User: The target is the intracellular proteinase inhibitor BsuPI domain-containing protein, possibly just one domain of it, and the binder is a nanobody.

Target: MALVGTLDLLTNPDRVSFAFTVENDGDEPVTLSFRDARTADFVVLDGEDERWRWSDEKVFAQMLRSTELVPGDAVTYDGEWSEPEPGTYTAVAILEAEELDCEARAAFSV

Starting binder: QVQLQESGGGLVQPGGSLRLSCAASGYLISLYNMNWVRQAPGEGREWVSGINYPKGKPYYADSVKGRFTIARDNVKNTLYLLMDSLKSDDTAVYYCARRDNAYGGNPPTVYWGQGTQVTVSS

Predicted complex (target, then binder):
């Protein structure tokens, strides 16, 4: 099993944009299955304290979905933190697939 | 405008070799994930091999690992599948495919060639 996550950020004084890319670096096709429209989540940590979570302000349609990733395929998910409080943080992107885990972390300042 | 045309299939005895080619037009193959997929009569499609963007890393299904080699020629804009030690269960139509990486909840876009028949006959 070799899902590999990367997290790219673009920071501005009035927003932080997240791009979370999940790549199948294994040797077999995998299927990412989701119970609703929530496919990825983004969390901003101050030390160990959760300061913000992208999904907290969202409403997700009840929808069964799946996406197949053959080896070498990737999928990218976006999120945004509007009007961030200035500080130094760690962003965590989390894949919300059933039975498969992937996350990525990046430090940043605003 | 994306077009993929496979060639190089044919009839071969077990243990034989073939080289499949996939000529691409409308885009540069070096900038996308390129794959070979096969379909035997009465069966679903089976992913065989791929080469990814941007790393250019080759991937192989277990069933072909060690026998098949994927390669590309960026000058000719052509993808290859070199098949050695062919077996009867390699008999299938082989398709060249470009798979675009998925974005958000959208399924990946896949562009297919027309296929080339490989028959391994004992």
């Amino acid at each position: 099993m070799a899902l590999v996550g990367t997290l790219d950020l673009l920071t501005n004084p009035d927003r932080v944009s997240f791009a979370f890319t999940v790549e199948n670096d294994g040797d077999e096709p995998v299927t990412l299955s989701f119970r609703d429209a929530r496919t990825a989540d983004f969390v901003v940590l101050d030390g160990e304290d959760e300061r913000w979570r992208w999904s907290d302000e969202k409403v997700f349609a009840q929808m069964l979905r799946s996406t197949e990733l053959v080896p070498g395929d990737a999928v990218t998910y976006d999120g945004e933190w509007s009007e961030p409080e200035p500080g130094t943080y760690t962003a965590v992107a989390i894949l919300e697939a059933e039975e498969l885990d992937c996350e990525a972390r990046a430090a940043f300042s605003v | 405008q994306v077009q993929l045309q496979e060639s190089g299939g044919g009839l071969v005895q077990p243990g034989g070799s073939l080289r499949l080619s996939c000529a691409a037009s409308g885009y540069l193959i070096s900038l996308y994930n390129m794959n070979w997929v096969r379909q035997a009569p009465g069966e679903g499609r089976e992913w065989v091999s791929g080469i990814n963007y941007p790393k250019g890393k080759p991937y192989y299904a277990d069933s072909v690992k060690g026998r098949f080699t994927i390669a590309r020629d960026n000058v000719k804009n052509t993808l290859y599948l070199l098949m050695d030690s062919l077996k009867s269960d390699d008999t299938a139509v082989y398709y060249c495919a470009r798979r675009d990486n998925a974005y958000g909840g959208n399924p990946p876009t896949v562009y297919w060639g027309q296929g080339t028949q490989v028959t391994v006959s004992s």

What is the site like?

Advisor: It spans strands and loops. The target's acidic Glu23, Asp25, Asp27, Asp73 and Asp78 accompany a nonpolar patch at Pro29, Val70 and Pro71, and exposed backbone at Ala74 and Thr76. Numbering is sequential along each chain, not by an antibody scheme. All structures and binding outcomes here are predictions, with no measurements behind them. Each step is compared with the template, the best design so far.

User: Binder Arg99 pairs with target Asp73, touches Val70 and hydrogen-bonds to Glu68's backbone, while binder Asn106 has no steady contact. Is R99L+N106F worth it?

Advisor: Probably not; binding is predicted to fall sharply. No reliable bound arrangement emerges. Losing arginine's polar bonds is a plausible cause, but the two substitutions cannot be separated.

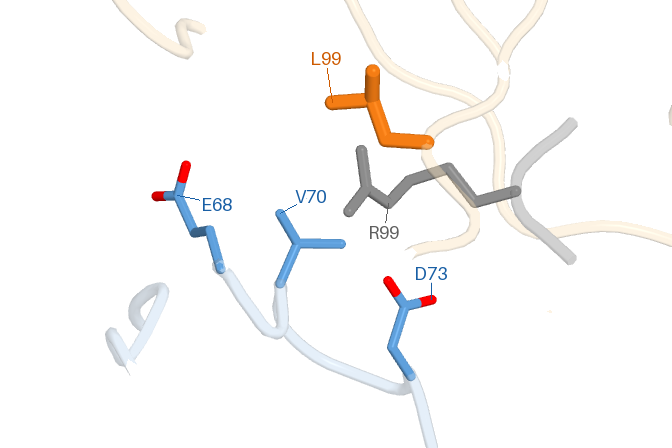
R99L beside target Glu68, Val70 and Asp73, with the old side chain gray, the new one orange and target residues blue. These views use one predicted model apiece and draw its polar contacts as dashes; the text goes by what most predictions agree on, which may be fewer bonds.

User: Binder Tyr103 lies against target Thr76 and Asp78, hydrogen-bonding to the latter. Does the Y103R variant hold on more tightly?

Advisor: Seemingly yes; predicted binding improves, and this becomes the template. Arginine still touches Thr76 and forms a salt bridge with Asp78, so complementary charge probably helps.

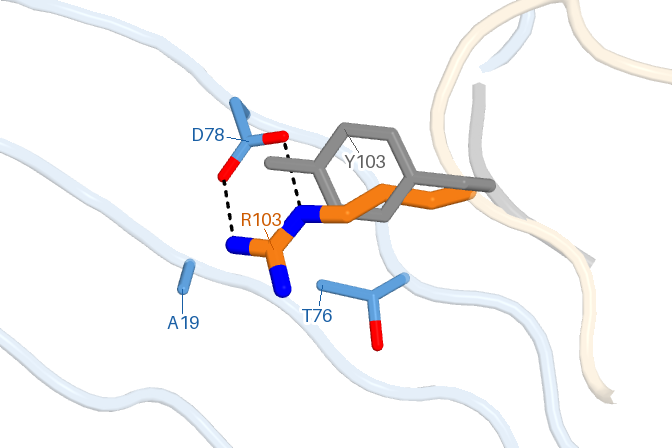
Y103R with target Ala19, Thr76 and Asp78.

User: Binder Lys57 forms a salt bridge with target Asp25. Would K57R hurt binding?

Advisor: Yes, it's predicted to hurt, so lysine stays. Arginine makes the same bridge, leaving the decline unexplained by contacts.

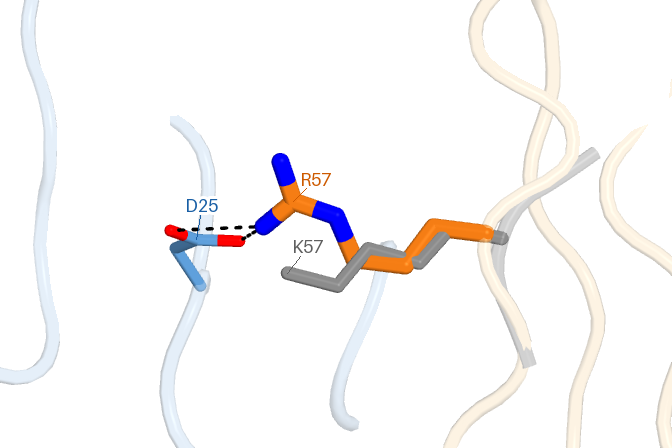
K57R with target Asp25.

User: Binder Asn35 only grazes target Val70 and Pro71. If the template acquires N35I, which way would binding move?

Advisor: Downward, and steeply, in the prediction. Isoleucine makes no lasting target contact. So little is lost directly that the cause may lie in the nanobody's own packing.

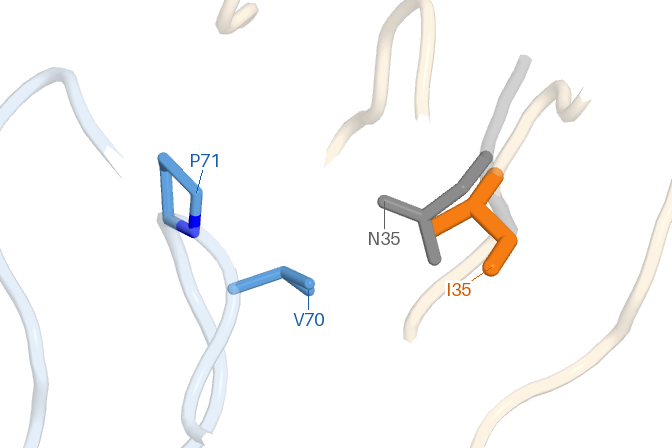
N35I with target Val70 and Pro71.

User: Binder Arg103 touches target Thr76 and pairs with Asp78. In your opinion, does R103S push affinity up or down?

Advisor: Down, by a large predicted margin. Serine merely brushes target Val75, Thr76 and Asp78, apparently lacking the reach and charge to replace arginine.

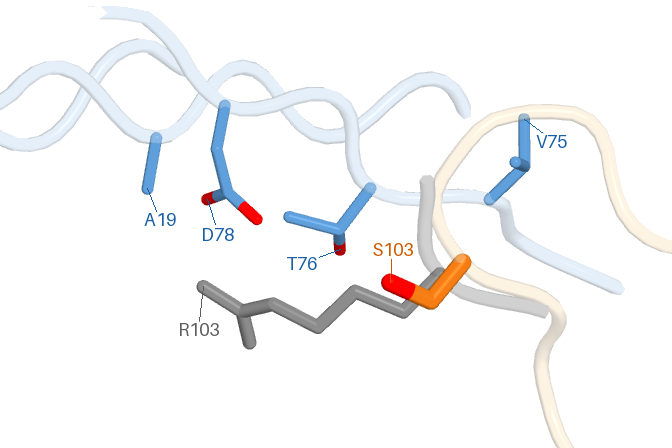
R103S with target Val75, Thr76 and Asp78.

User: Neither binder Leu28 nor Gly105 steadily contacts the target in this template. Does L28P+G105D reduce affinity?

Advisor: No, it raises predicted affinity, and both substitutions join the template. Pro28 makes no steady contact either, while Asp105 rests against target Arg65 and forms a salt bridge. That pairing is the likelier cause, though neither substitution is tested alone.

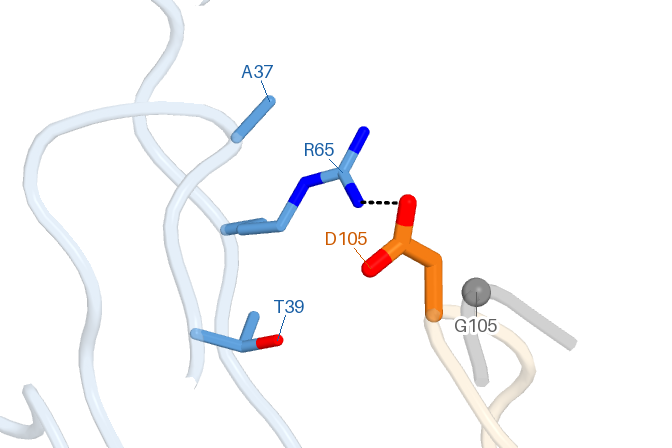
G105D with target Ala37, Thr39 and Arg65.

User: Binder Tyr59 sits against target Asp25, Pro71 and Gly72, and hydrogen-bonds to Asp25. Is Y59F worth making?

Advisor: Not for binding; little change is expected, and the template keeps tyrosine. Phenylalanine loses the hydrogen bond but preserves the packing, suggesting that the ring matters more than the hydroxyl.

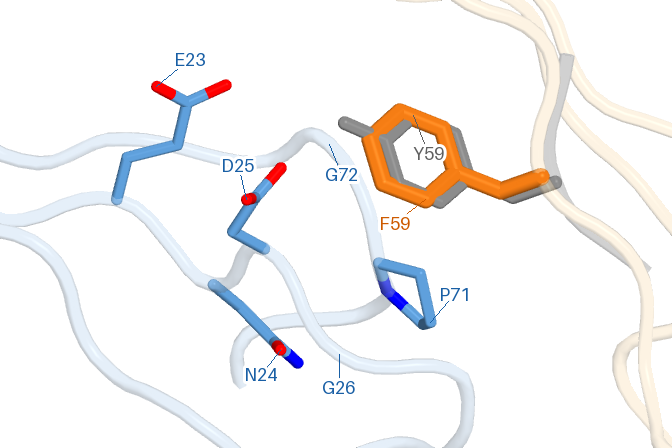
Y59F with target Asp25, Pro71 and Gly72.

User: Y59N replaces that same ring against target Asp25, Pro71 and Gly72. Does this variant grip more tightly?

Advisor: Seemingly not; its modelled grip loosens greatly. Asparagine touches target Asp27 and Pro71 instead. Binder Asn52 leaves target Glu23 and Gly72 for Pro71's backbone, and binder Asn33 switches from target Asp73 to Gly72's backbone. The ring probably helps seat this whole region.

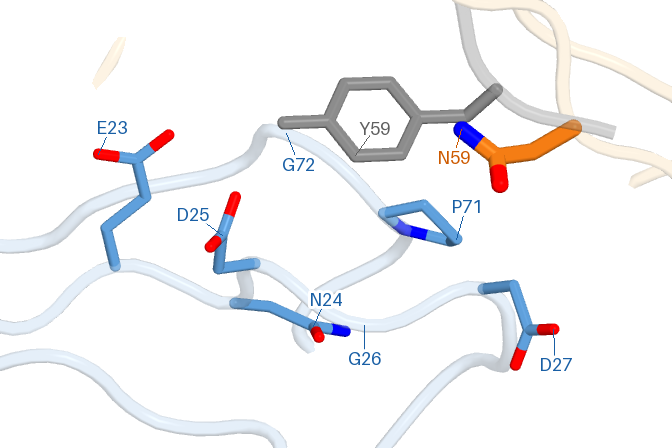
Y59N with target Asp25, Asp27, Pro71 and Gly72.

User: Binder Asn33 hydrogen-bonds to target Asp73, and binder Pro107 skims target Thr67. Would N33S+P107N hurt?

Advisor: Yes, it's predicted to hurt badly. Ser33 hardly reaches target Gly72, Asn107 has no stable contact, and binder Asp62 sits near the like-charged target Glu28. The lost hydrogen bond or a loop loosened without proline could be responsible.

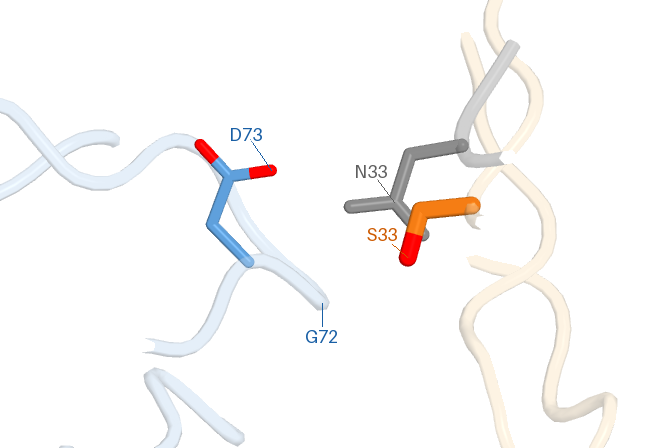
N33S with target Gly72 and Asp73.

User: Binder Asn101 nestles against target Ala74 and hydrogen-bonds to its backbone. Supposing the template takes N101R, where does binding go?

Advisor: Most likely downward, with a large drop predicted. Arginine loses the bond and only grazes target Thr21 and Ala74. A short polar side chain seems to fit here, however acidic the wider surface is.

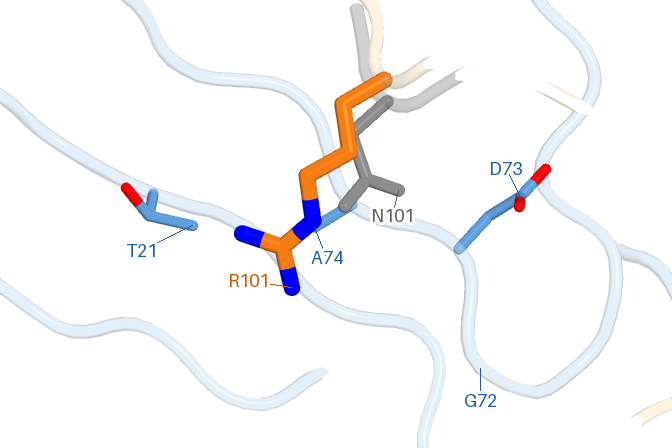
N101R with target Thr21 and Ala74.

User: Binder Gly104 shares a backbone hydrogen bond with target Thr76, and binder Tyr59 still meets target Asp25, Pro71 and Gly72. Would you say Y59F+G104I pushes affinity up or down?

Advisor: Far down, by the prediction. Phe59 keeps the packing and Ile104 the backbone bond. Since Y59F alone changes little, G104I is the likely culprit. The contacts don't show why, but branched isoleucine may strain the loop.

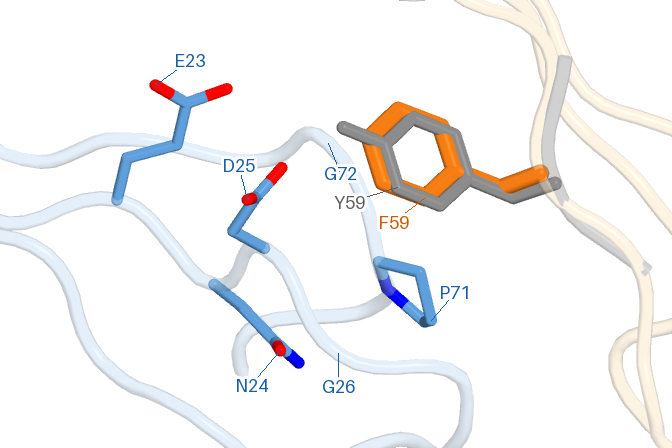
Y59F with target Asp25, Pro71 and Gly72.

User: Besides Gly104's bond to target Thr76, the binder's Pro108 lightly touches target Thr67, Glu68, Leu69 and Asp73. Does G104N+P108S reduce affinity?

Advisor: No, computed affinity stays about level, and the template is unchanged. Asn104 keeps the backbone bond and adds packing and hydrogen bonds with target Asp78, while Ser108 has no steady contact. The effects may cancel, or both may be small.

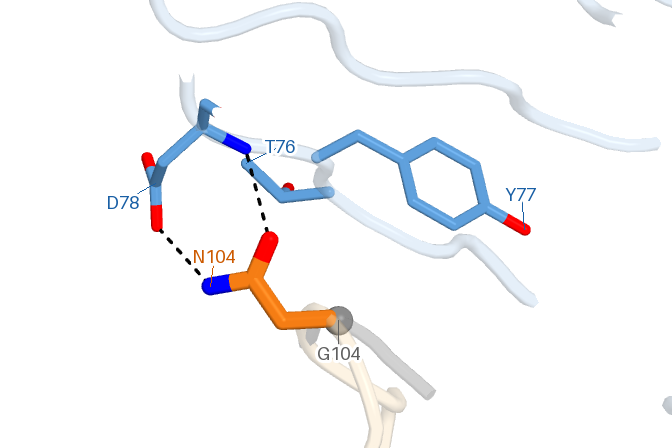
G104N with target Thr76, Tyr77 and Asp78.

User: I'm thinking about G104F, again at the binder glycine bonded to target Thr76. Worth it?

Advisor: Probably not; binding is predicted to fall. Phenylalanine retains the backbone bond and leans on target Asp78, but a bulky nonpolar ring may be a poor neighbour for that charge.

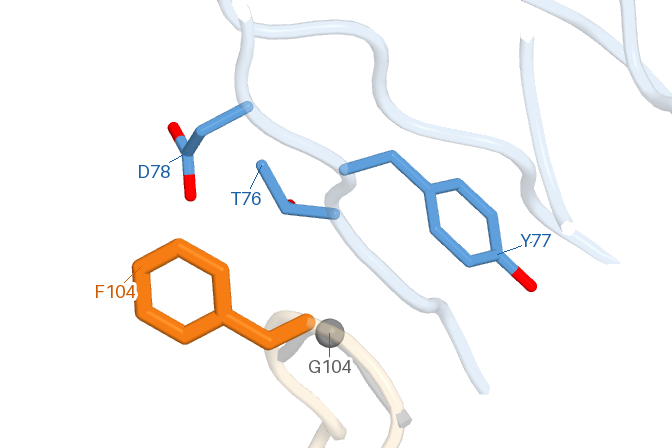
G104F with target Thr76, Tyr77 and Asp78.

User: Binder Asn101 bonds to target Ala74, and binder Arg103 engages target Thr76 and Asp78. Does N101P+R103N hold on more tightly?

Advisor: Seemingly not; its predicted hold is far weaker. Pro101 scarcely meets Ala74, and Asn103 only brushes target Val75, Thr76 and Asp78, although binder Asn33 gains a bond to target Gly72's backbone. The missing Ala74 bond and Asp78 salt bridge could both contribute.

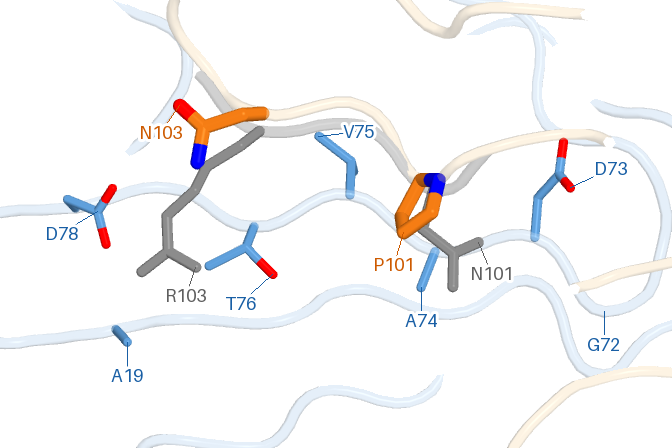
N101P+R103N with target Ala74, Val75, Thr76 and Asp78.

User: Would Y59M hurt, given binder Tyr59's contacts with target Asp25, Pro71 and Gly72?

Advisor: Yes, a large loss is expected. Methionine keeps Pro71 and Gly72 but loses Asp25, and binder Asn33 trades target Asp73 for Gly72's backbone. A flexible nonpolar chain apparently cannot stand in for a flat ring.

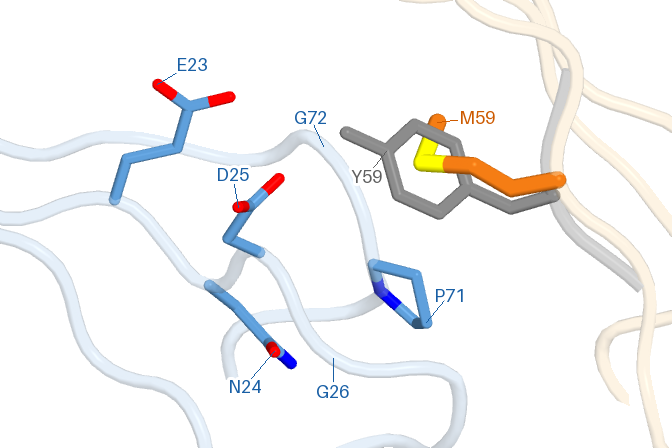
Y59M with target Asp25, Pro71 and Gly72.

User: Binder Ala102 touches target Val75 and pairs backbone to backbone with Ala74 and Thr76. If the template acquires A102W, which direction would binding move?

Advisor: Upward, according to the prediction, making this the template. Tryptophan keeps those contacts and reaches target Leu69, while binder Arg99 gains a salt bridge with target Glu68. Covering more nonpolar surface without disturbing the backbone pairing probably helps.

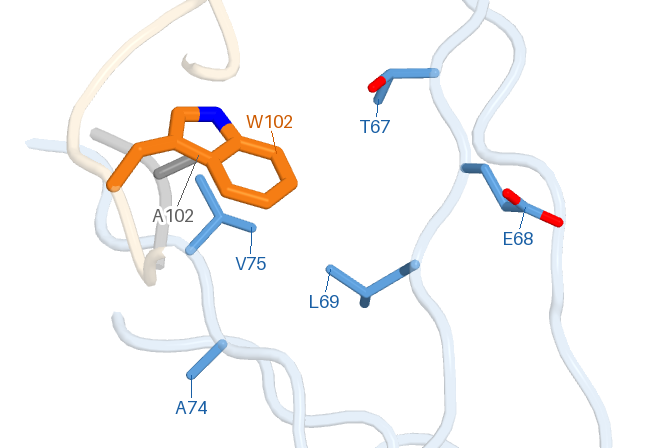
A102W with target Glu68, Leu69, Ala74 and Val75.

User: Which design ranks highest overall?

Advisor: The one carrying L28P+A102W+Y103R+G105D, predicted to bind far better than the start, with a confidently modelled interface.

Its sequence: QVQLQESGGGLVQPGGSLRLSCAASGYPISLYNMNWVRQAPGEGREWVSGINYPKGKPYYADSVKGRFTIARDNVKNTLYLLMDSLKSDDTAVYYCARRDNWRGDNPPTVYWGQGTQVTVSS

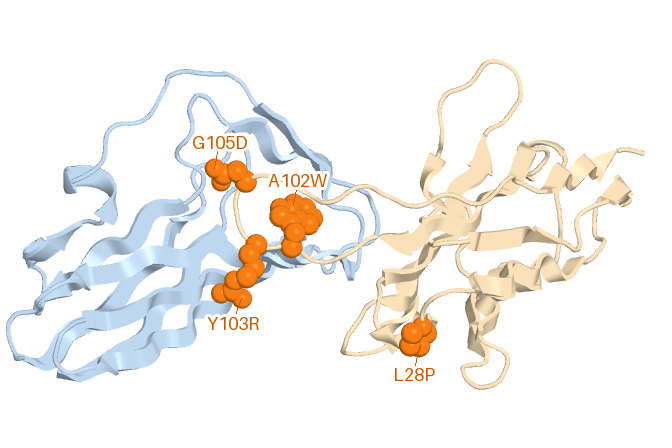
The whole final complex, with the target pale blue, the binder pale orange and side chains that differ from the start as orange spheres.

User: What does this target want from a binder?

Advisor: The predictions favor a CDR3 loop whose backbone, at positions 102 and 104, pairs with target Ala74 and Thr76. Along it, they favor short, polar Asn101, large, aromatic Trp102 over target Leu69 and Val75, and long, positive Arg103 facing target Asp78. Binder Asp105 may help, though in the final model it hydrogen-bonds to target Thr39 instead of pairing with Arg65.

Elsewhere, binder position 59 needs an aromatic ring, with the hydroxyl optional, and lysine is preferred to arginine at 57. The best model also keeps binder Trp47 on the nonpolar patch, with binder Asn33, Asn52, Lys55, Lys65 and Arg99 meeting the target's acidic residues.

The predictions argue against bulky nonpolar residues at binder position 104, short side chains at 103, arginine at 101 and isoleucine at 35. Added charge or bulk seems to pay only where it reaches a suitable partner and preserves the bonds to the target's backbone.